# Side-chain swaps in a nanobody against a Bacteroidota sorting domain

The target is a secretion system C-terminal sorting domain-containing protein from Bacteroidota, possibly just one domain of it. Structures and outcomes here are computed rather than measured, with binding judged from predicted interfaces.

Target sequence: MKKNYLLIIVLLTSTLSFGQLSNSEPRNGYNQIDGFAVYPNPITNGSFRISFTQGTTKELKVYDMLGKLVLAKNVRRNVLIKVDKLNPGIYILRVEEDGKKATRKLVIE

Starting nanobody: QVQLQESGGGLVQPGGSLRLSCAASGSIFGILSSGWYRQTPGNQRELVATINIRGSTYYADSLKGRFTISRENAENTVYLQMNSLKPEDTAIYYCKYLLLIGGDIVEDYWGQGTQVTVSS

The predicted pose of the binder on its target:
């Protein structure tokens, strides 16, 4: 019967796709931006600071847990970001610099 | 080592229904949200629906209540029920998981895509 061939084909394609990525724990989205730091987290006083090693332009976007964009900003250096108008909850910060990406969970209290 | 298995696509007549599923397996630390996107040739991938860890859902306005997202936590599986399908719903549908991978670090994981074709 042909079931074994289908399983073998699926396993082979999965293995090839996995091998092409080459990382066992894909953390390619993790901290690709030099010196990227966010603090404090949790955010307790309506603002947080972002810092970087490089002075190049970064695109910052904050999304709620449903994927709605709630804040967008372009920055070059360390910056204080005000979020006092956002409701308490979990948010996703996405930062992009020259093709490099980083994503963090933010907690606003 | 996260793997996504999409299924449920195919060819359907206008007015018909399909149910997409996407099971996540492997080394899963935490799921913050999951959802479905779709893409037609020459266009950007667009959001269809999301569901977060608390079960709250969001749908693109263009769906007008025809699609329902749901999940089964025991199997790490997200579903998209698509009813009253129209030719304009023809697209490749991708599932996406937003996974917590350590501390506050988050990553997107995308499925390979499944074709949905609504033909007259």
């Amino acid at each position: 019967m042909k079931k074994n061939y289908l399983l073998i084909i699926v396993l082979l394609t999965s293995t090839l796709s996995f091998g092409q990525l080459s990382n066992s724990e894909p953390r390619n989205g993790y901290n690709q931006i030099d010196g990227f730091a966010v603090y404090p987290n949790p955010i307790t006083n309506g603002s947080f600071r972002i810092s970087f090693t490089q002075g190049t332009t970064k695109e910052l976007k904050v999304y709620d847990m449903l994927g709605k964009l709630v804040l967008a900003k372009n920055v070059r250096r360390n910056v204080l970001i005000k979020v006092d108008k956002l409701n308490p909850g979990i948010y996703i910060l996405r930062v992009e610099e020259d093709g490099k990406k980083a994503t963090r969970k933010l907690v606003i209290e | 080592q996260v793997q996504l298995q999409e299924s449920g696509g195919g060819l359907v007549q206008p007015g018909g229904s399909l149910r997409l599923s996407c099971a996540a397996s492997g080394s899963i630390f935490g799921i913050l949200s999951s959802g479905w996107y779709r893409q037609t040739p020459g266009n950007q991938r667009e959001l269809v629906a999301t569901i977060n860890i608390r079960g709250s859902t969001y749908y693109a306005d263009s769906l007008k209540g025809r699609f329902t997202i749901s999940r089964e936590n025991a199997e790490n599986t997200v579903y998209l029920q698509m009813n009253s399908l129209k030719p304009e719903d023809t697209a490749i549908y991708y599932c996406k998981y937003l996974l917590l991978i350590g501390g506050d670090i988050v990553e997107d994981y995308w499925g390979q895509g499944t074709q949905v074709t609504v033909s007259s």

Numbering runs sequentially along each chain, with no antibody scheme.

The starting design uses all three CDRs. L32 in CDR1 rests on target M65. In CDR2, N52, S56 and Y58 gather around target L66, and T50 hydrogen bonds to its backbone. CDR3 lies along a target strand, with D104 and V106 making backbone hydrogen bonds to target K105 and T103. Nearby, binder L98 covers target I92, and binder D108 forms a salt bridge with target R94, which is also close to the like-charged binder K96.

Each round makes its swaps on the current lead, the best design so far, and is compared with it. Swaps always name binder residues.

## Round 1: I31F

I31 sits in CDR1 and has no consistent contact with the target. With phenylalanine there, predicted affinity increases, and this variant becomes the current lead.

F31 makes no lasting contact either. The nanobody settles a little differently, losing the packing of D104 against target K105 and of E107 against target R27. The contacts do not explain the gain, which may be an indirect effect on loop shape.

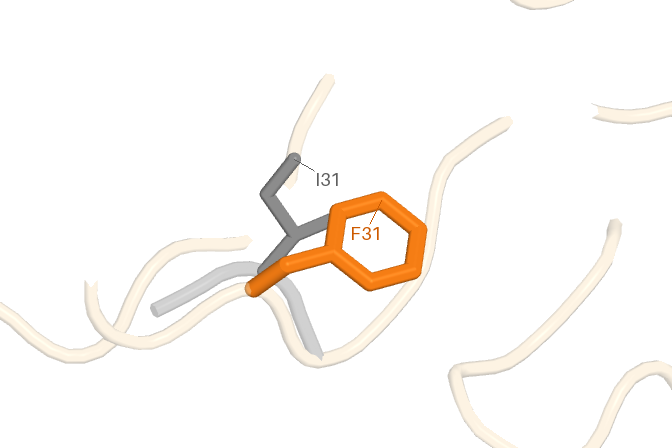
Close-up of I31F with the old side chain in gray and the new one in orange; target residues, blue in these views, are too distant to appear here. Dashes in these pictures mark polar contacts in a single prediction; a bond that most other predictions lack is treated as absent in the text.

## Round 2: D104Y

D104 in CDR3 hydrogen bonds to target N41 and pairs its backbone with target K105. Tyrosine brings a large predicted loss, so D104 stays.

The variant cannot be placed reliably on the target. Tyrosine could in principle keep the backbone pairing, so the likely problem is the side chain: a bulky neutral ring replaces a small acid suited to N41 and the positive K105.

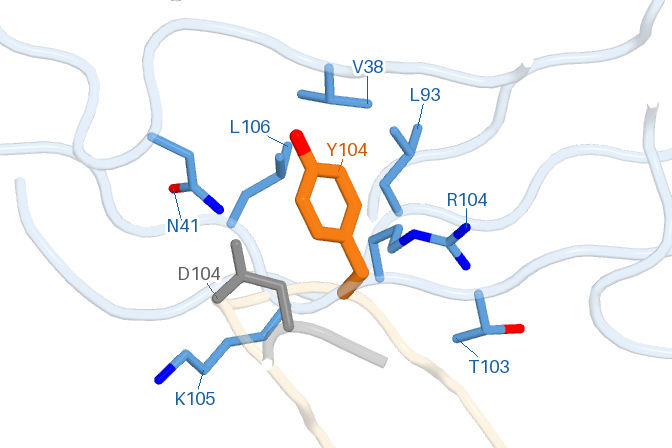
Overlay of D104Y near target N41, T103, R104 and K105.

## Round 3: S33F + D108Y

S33 in CDR1 grazes target M65, and D108 in CDR3 makes the salt bridge to target R94. The double variant is a much poorer predicted binder and is dropped.

No dependable binding mode emerges. Tyrosine cannot supply the charge that pairs with R94, and phenylalanine may crowd M65. Either could be responsible.

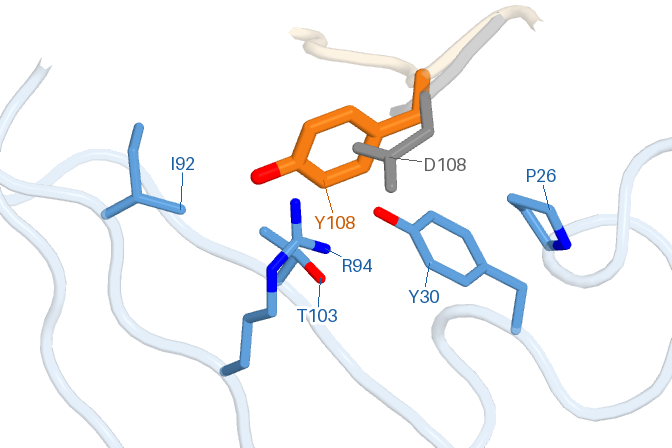
Overlay of D108Y with target Y30, I92, R94 and T103.

## Round 4: L32Y + D104S

L32 lies against target M65, while D104 bonds to target N41 and K105. Predicted affinity decreases sharply, and the current lead is unchanged.

The modelled complex is too uncertain for reading contacts. Both a large and a small neutral residue at 104 have now appeared in losses, which fits a need for the acid. However, the tyrosine at 32 could also account for this result.

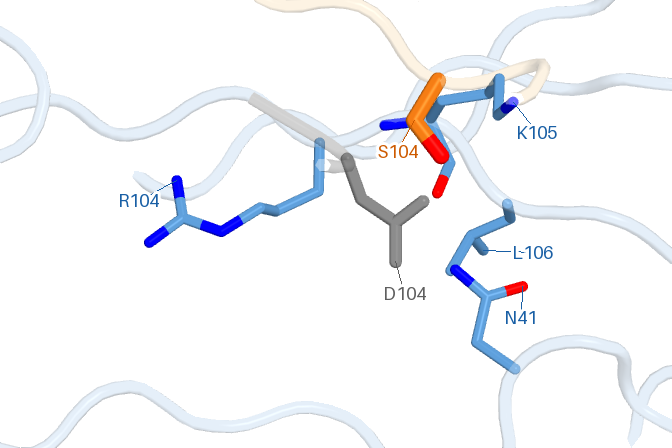
Overlay of D104S beside target N41, R104, K105 and L106.

## Round 5: S56T + L98D

S56 in CDR2 touches target L66, and L98 in CDR3 covers target I92. This variant is expected to be a far weaker binder, so neither swap is kept.

Its position on the target is unresolved. Threonine adds only a methyl group, whereas aspartate puts a charge against a hydrophobic side chain. L98D is the likelier cause, though it is not tested alone.

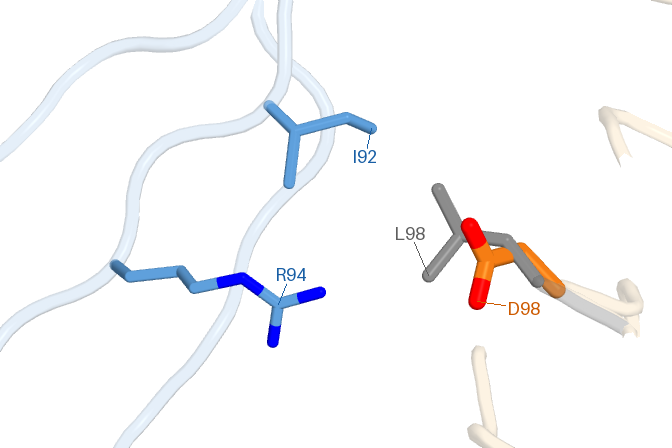
Overlay of L98D next to target I92 and R94.

## Round 6: L32F + N52P

L32 contacts target M65, and N52 in CDR2 contacts both M65 and L66. The pair is predicted to bind much more weakly and is set aside.

The prediction settles on no clear arrangement. Proline removes a backbone NH and may distort CDR2, while a rigid phenyl ring may fit M65 less well than leucine. The two effects cannot be separated.

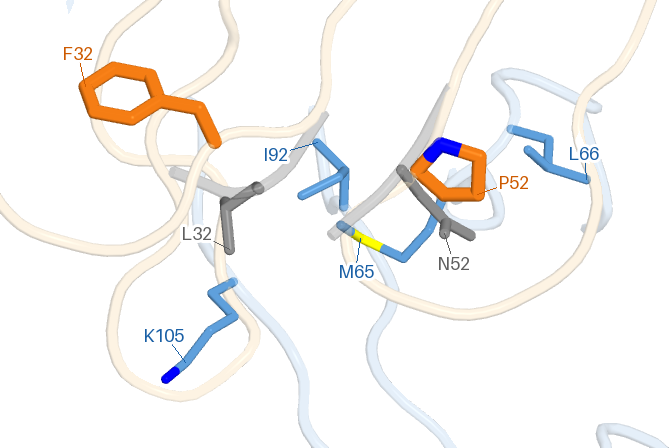
Overlay of N52P and L32F with target M65, L66, I92 and K105.

## Round 7: T57I + L100V

T57 in CDR2 brushes target L66, and L100 in CDR3 leans on target K105. Although both swaps look modest, the result is a large predicted loss, and the current lead holds.

No trustworthy complex is found. The shorter valine may fail to reach the hydrocarbon stretch of K105, or losing the threonine hydroxyl may unsettle CDR2.

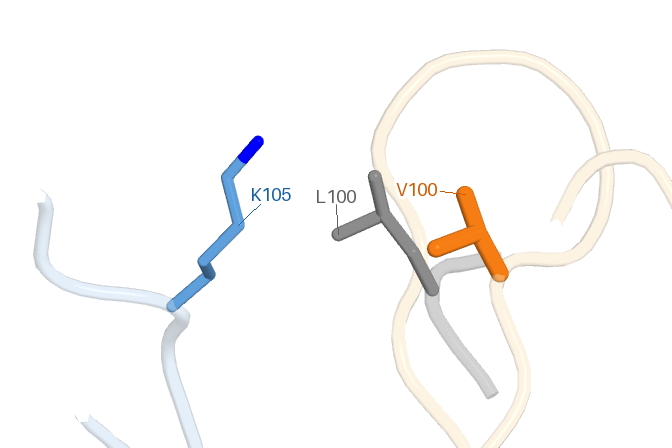
Overlay of L100V beside target K105.

## Round 8: N52D + S56R

N52 sits against target M65 and L66, with S56 also on L66. This variant is a better predicted binder and takes over as the current lead, carrying F31 with it.

D52 keeps both contacts, while R56 only skims L66. The nanobody repositions, and binder S33 gains a hydrogen bond to the backbone of target M65. Aspartate is about the size of asparagine, so it probably preserves the fit, and the new bond may contribute to the gain. Neither swap can be credited alone.

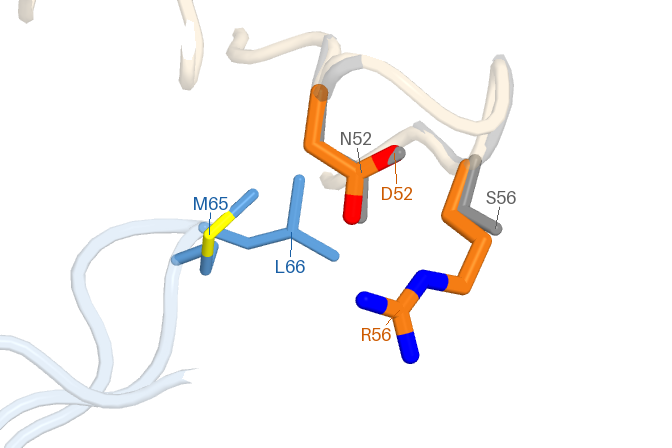
Overlay of N52D and S56R with target M65 and L66.

## Round 9: Y58R + I101E

Y58 in CDR2 rests against target L66, while I101 in CDR3 has no regular partner in the current lead. Predicted affinity increases, and both swaps are carried forward.

In an adjusted pose, R58 hydrogen bonds to the backbone of target L66 and G67 and lies against L66 and K68. E101 just reaches target R27. Arginine suits such a loop because its long stem can pack while its tip donates hydrogen bonds to carbonyls. These contacts make Y58R the more plausible source of the gain, but it is not isolated.

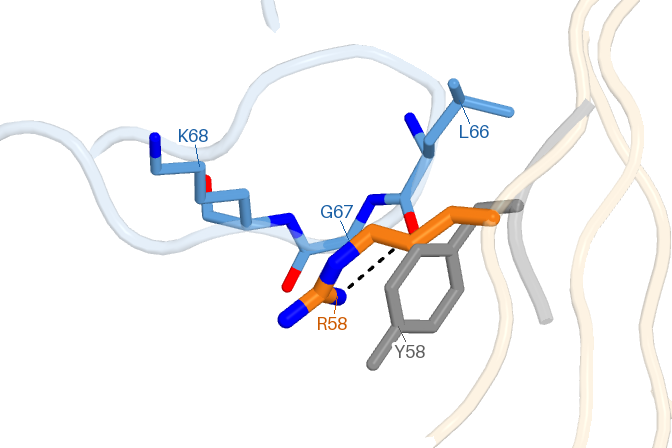
Close-up of Y58R with target L66, G67 and K68.

## Round 10: R56I + L98R

R56 has only a glancing contact with target L66, and L98 covers target I92. The variant is expected to be a much weaker binder, so the current lead stays.

Its docking is uncertain. Arginine at 98 would bring a charge to hydrophobic I92, near the positive target R94. Together with round 5, this suggests that the position suits neither sign of charge, although both tests include a swap at 56.

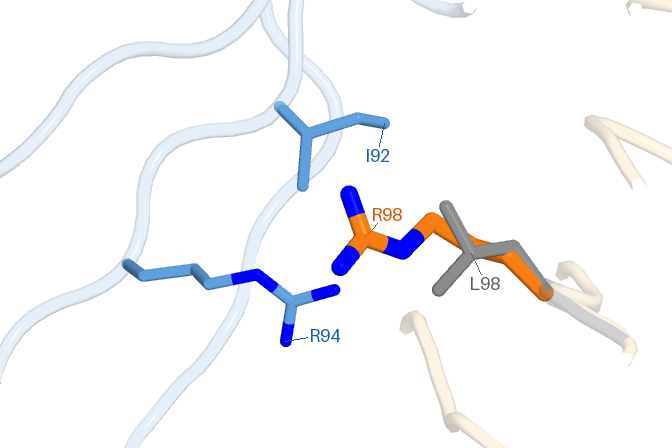
Overlay of L98R near target I92 and R94.

## Round 11: L32F + D52W

L32 meets target M65, and D52 touches both M65 and L66. A steep predicted loss follows, and both swaps are discarded.

There is no reliable structure to inspect. Two aromatic rings may overfill the space around M65. L32F also appears in round 6, so it could explain both losses without saying much about position 52.

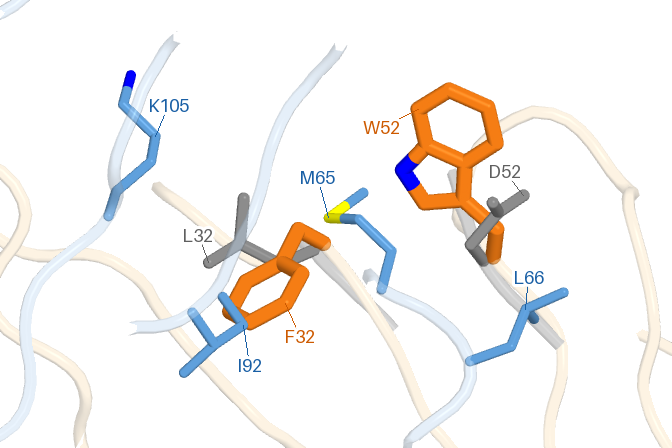
Overlay of D52W and L32F with target M65, L66, I92 and K105.

## Round 12: L32K

This swap changes only the leucine that rests on target M65. Predicted affinity decreases greatly, and L32 is retained.

The nanobody no longer has a well-defined placement, and this time position 32 alone is responsible. A charged amine is probably costly against methionine. The earlier losses involving tyrosine and phenylalanine hint that shape matters as well as hydrophobicity.

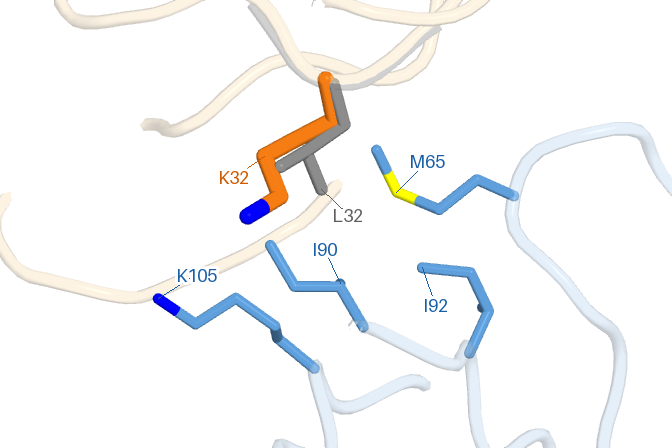
Overlay of L32K among target M65, I90, I92 and K105.

## Round 13: R56I

R56, at the edge of target L66, is now swapped by itself. Predicted affinity is essentially unchanged, and the current lead keeps R56.

I56 makes fuller contact with L66, the nanobody moves somewhat, and binder E101 gains a salt bridge to target R27. These added contacts bring no clear benefit. Position 56 evidently accepts quite different side chains, which points to L98R as the cause of the loss in round 10.

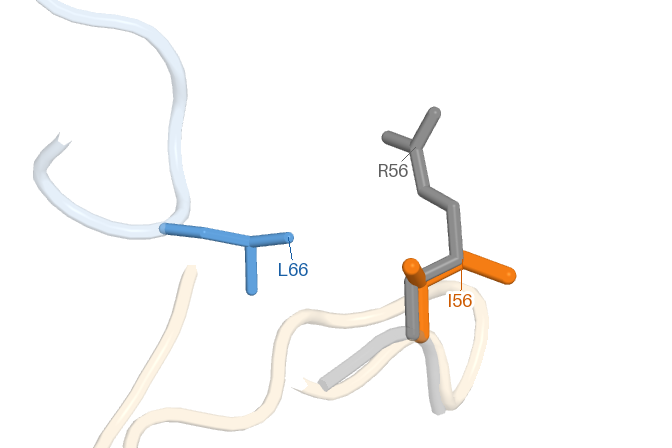
Close-up of R56I against target L66.

## Round 14: L32W + T50M

L32 contacts target M65, while T50 in CDR2 touches target L66 and hydrogen bonds to its backbone. The variant is predicted to bind far more weakly and is not kept.

No convincing complex is modelled. Methionine lacks threonine's hydrogen-bonding hydroxyl, and tryptophan is much larger than leucine. Either change could disrupt the hold on this target loop.

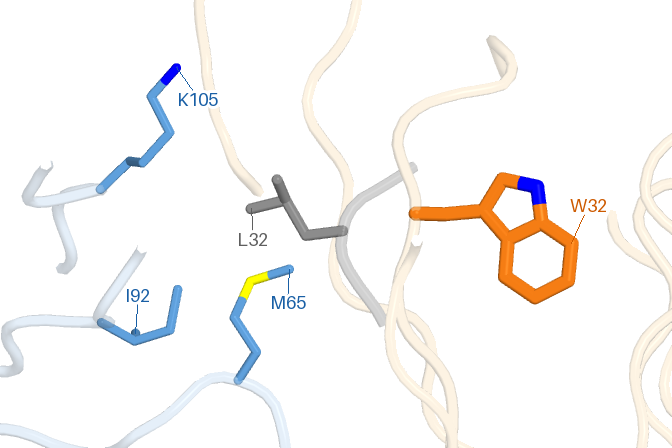
Overlay of L32W with target M65, I92 and K105.

## Round 15: D52Y + L98D

D52 lies against target M65 and L66, and L98 against target I92. This combination is a far poorer predicted binder, leaving the current lead in place.

The binding mode is again undefined. Aspartate removes the hydrophobic partner of I92, as in round 5, and might be enough to explain the loss. Tyrosine may also be too large at 52.

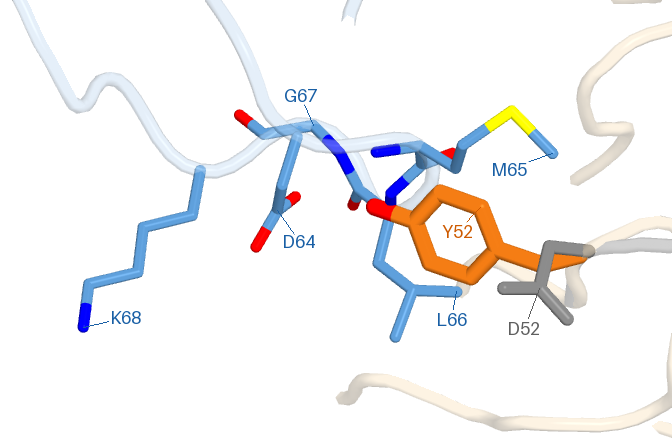
Overlay of D52Y beside target D64, M65, L66, G67 and K68.

## Round 16: R56K + D108T

R56 lightly contacts target L66, and D108 pairs with target R94. Predicted affinity decreases steeply, so neither swap is adopted.

The model gives no secure placement. Lysine keeps the charge at a position that tolerates even isoleucine, making D108T the stronger suspect. As in round 3, the salt bridge to R94 is removed, and with it an acid that may offset the nearby binder K96.

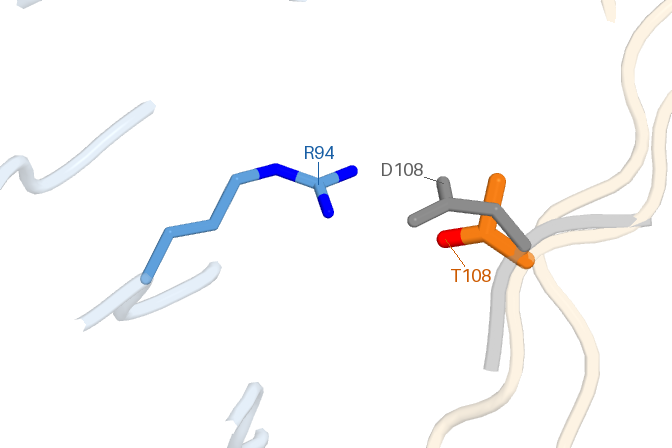
Overlay of D108T next to target R94.

## The best design

The best design comes from round 9 and carries I31F + N52D + S56R + Y58R + I101E. It is predicted to bind much more tightly than the start, and its interface is modelled with confidence.

Final nanobody: QVQLQESGGGLVQPGGSLRLSCAASGSIFGFLSSGWYRQTPGNQRELVATIDIRGRTRYADSLKGRFTISRENAENTVYLQMNSLKPEDTAIYYCKYLLLEGGDIVEDYWGQGTQVTVSS

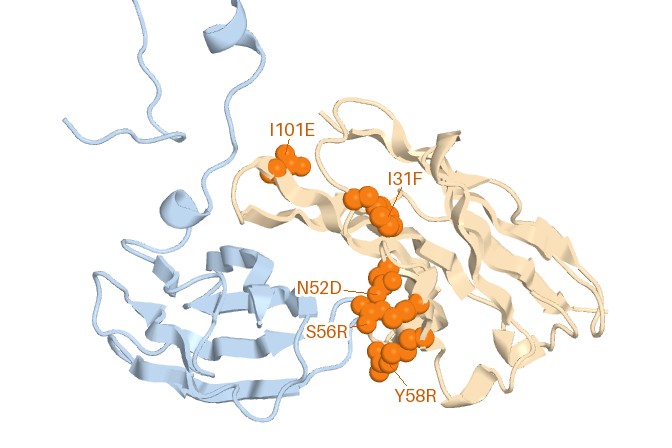
The whole final complex, with the target in pale blue, the binder in pale orange and side chains that differ from the start as orange spheres.

## What this target wants from a binder

At the target loop from M65 to K68, the predictions favor close packing combined with hydrogen bonds to the backbone. Binder L32 covers M65, S33 and T50 bond to the loop, a compact D52 fits against M65 and L66, and R58 reaches the backbone of L66 and G67. Position 56 is more permissive, with arginine and isoleucine about equal. F31 is favored without any direct contact.

Along the target strands, the predictions favor keeping CDR3 paired through the backbone of D104 and V106, with I105 against target R104. They also favor leucine at 98 for target I92, leucine at 100 for target K105, and aspartates at 104 and 108 for target N41 and R94.

The clearest changes to avoid are lysine at 32, tyrosine at 104 and arginine at 98. Aromatics at 32, 33 or 52, proline at 52, methionine at 50, aspartate at 98, valine at 100 and removal of the acid at 108 also accompany large predicted losses, but only in paired swaps, so those warnings are less certain.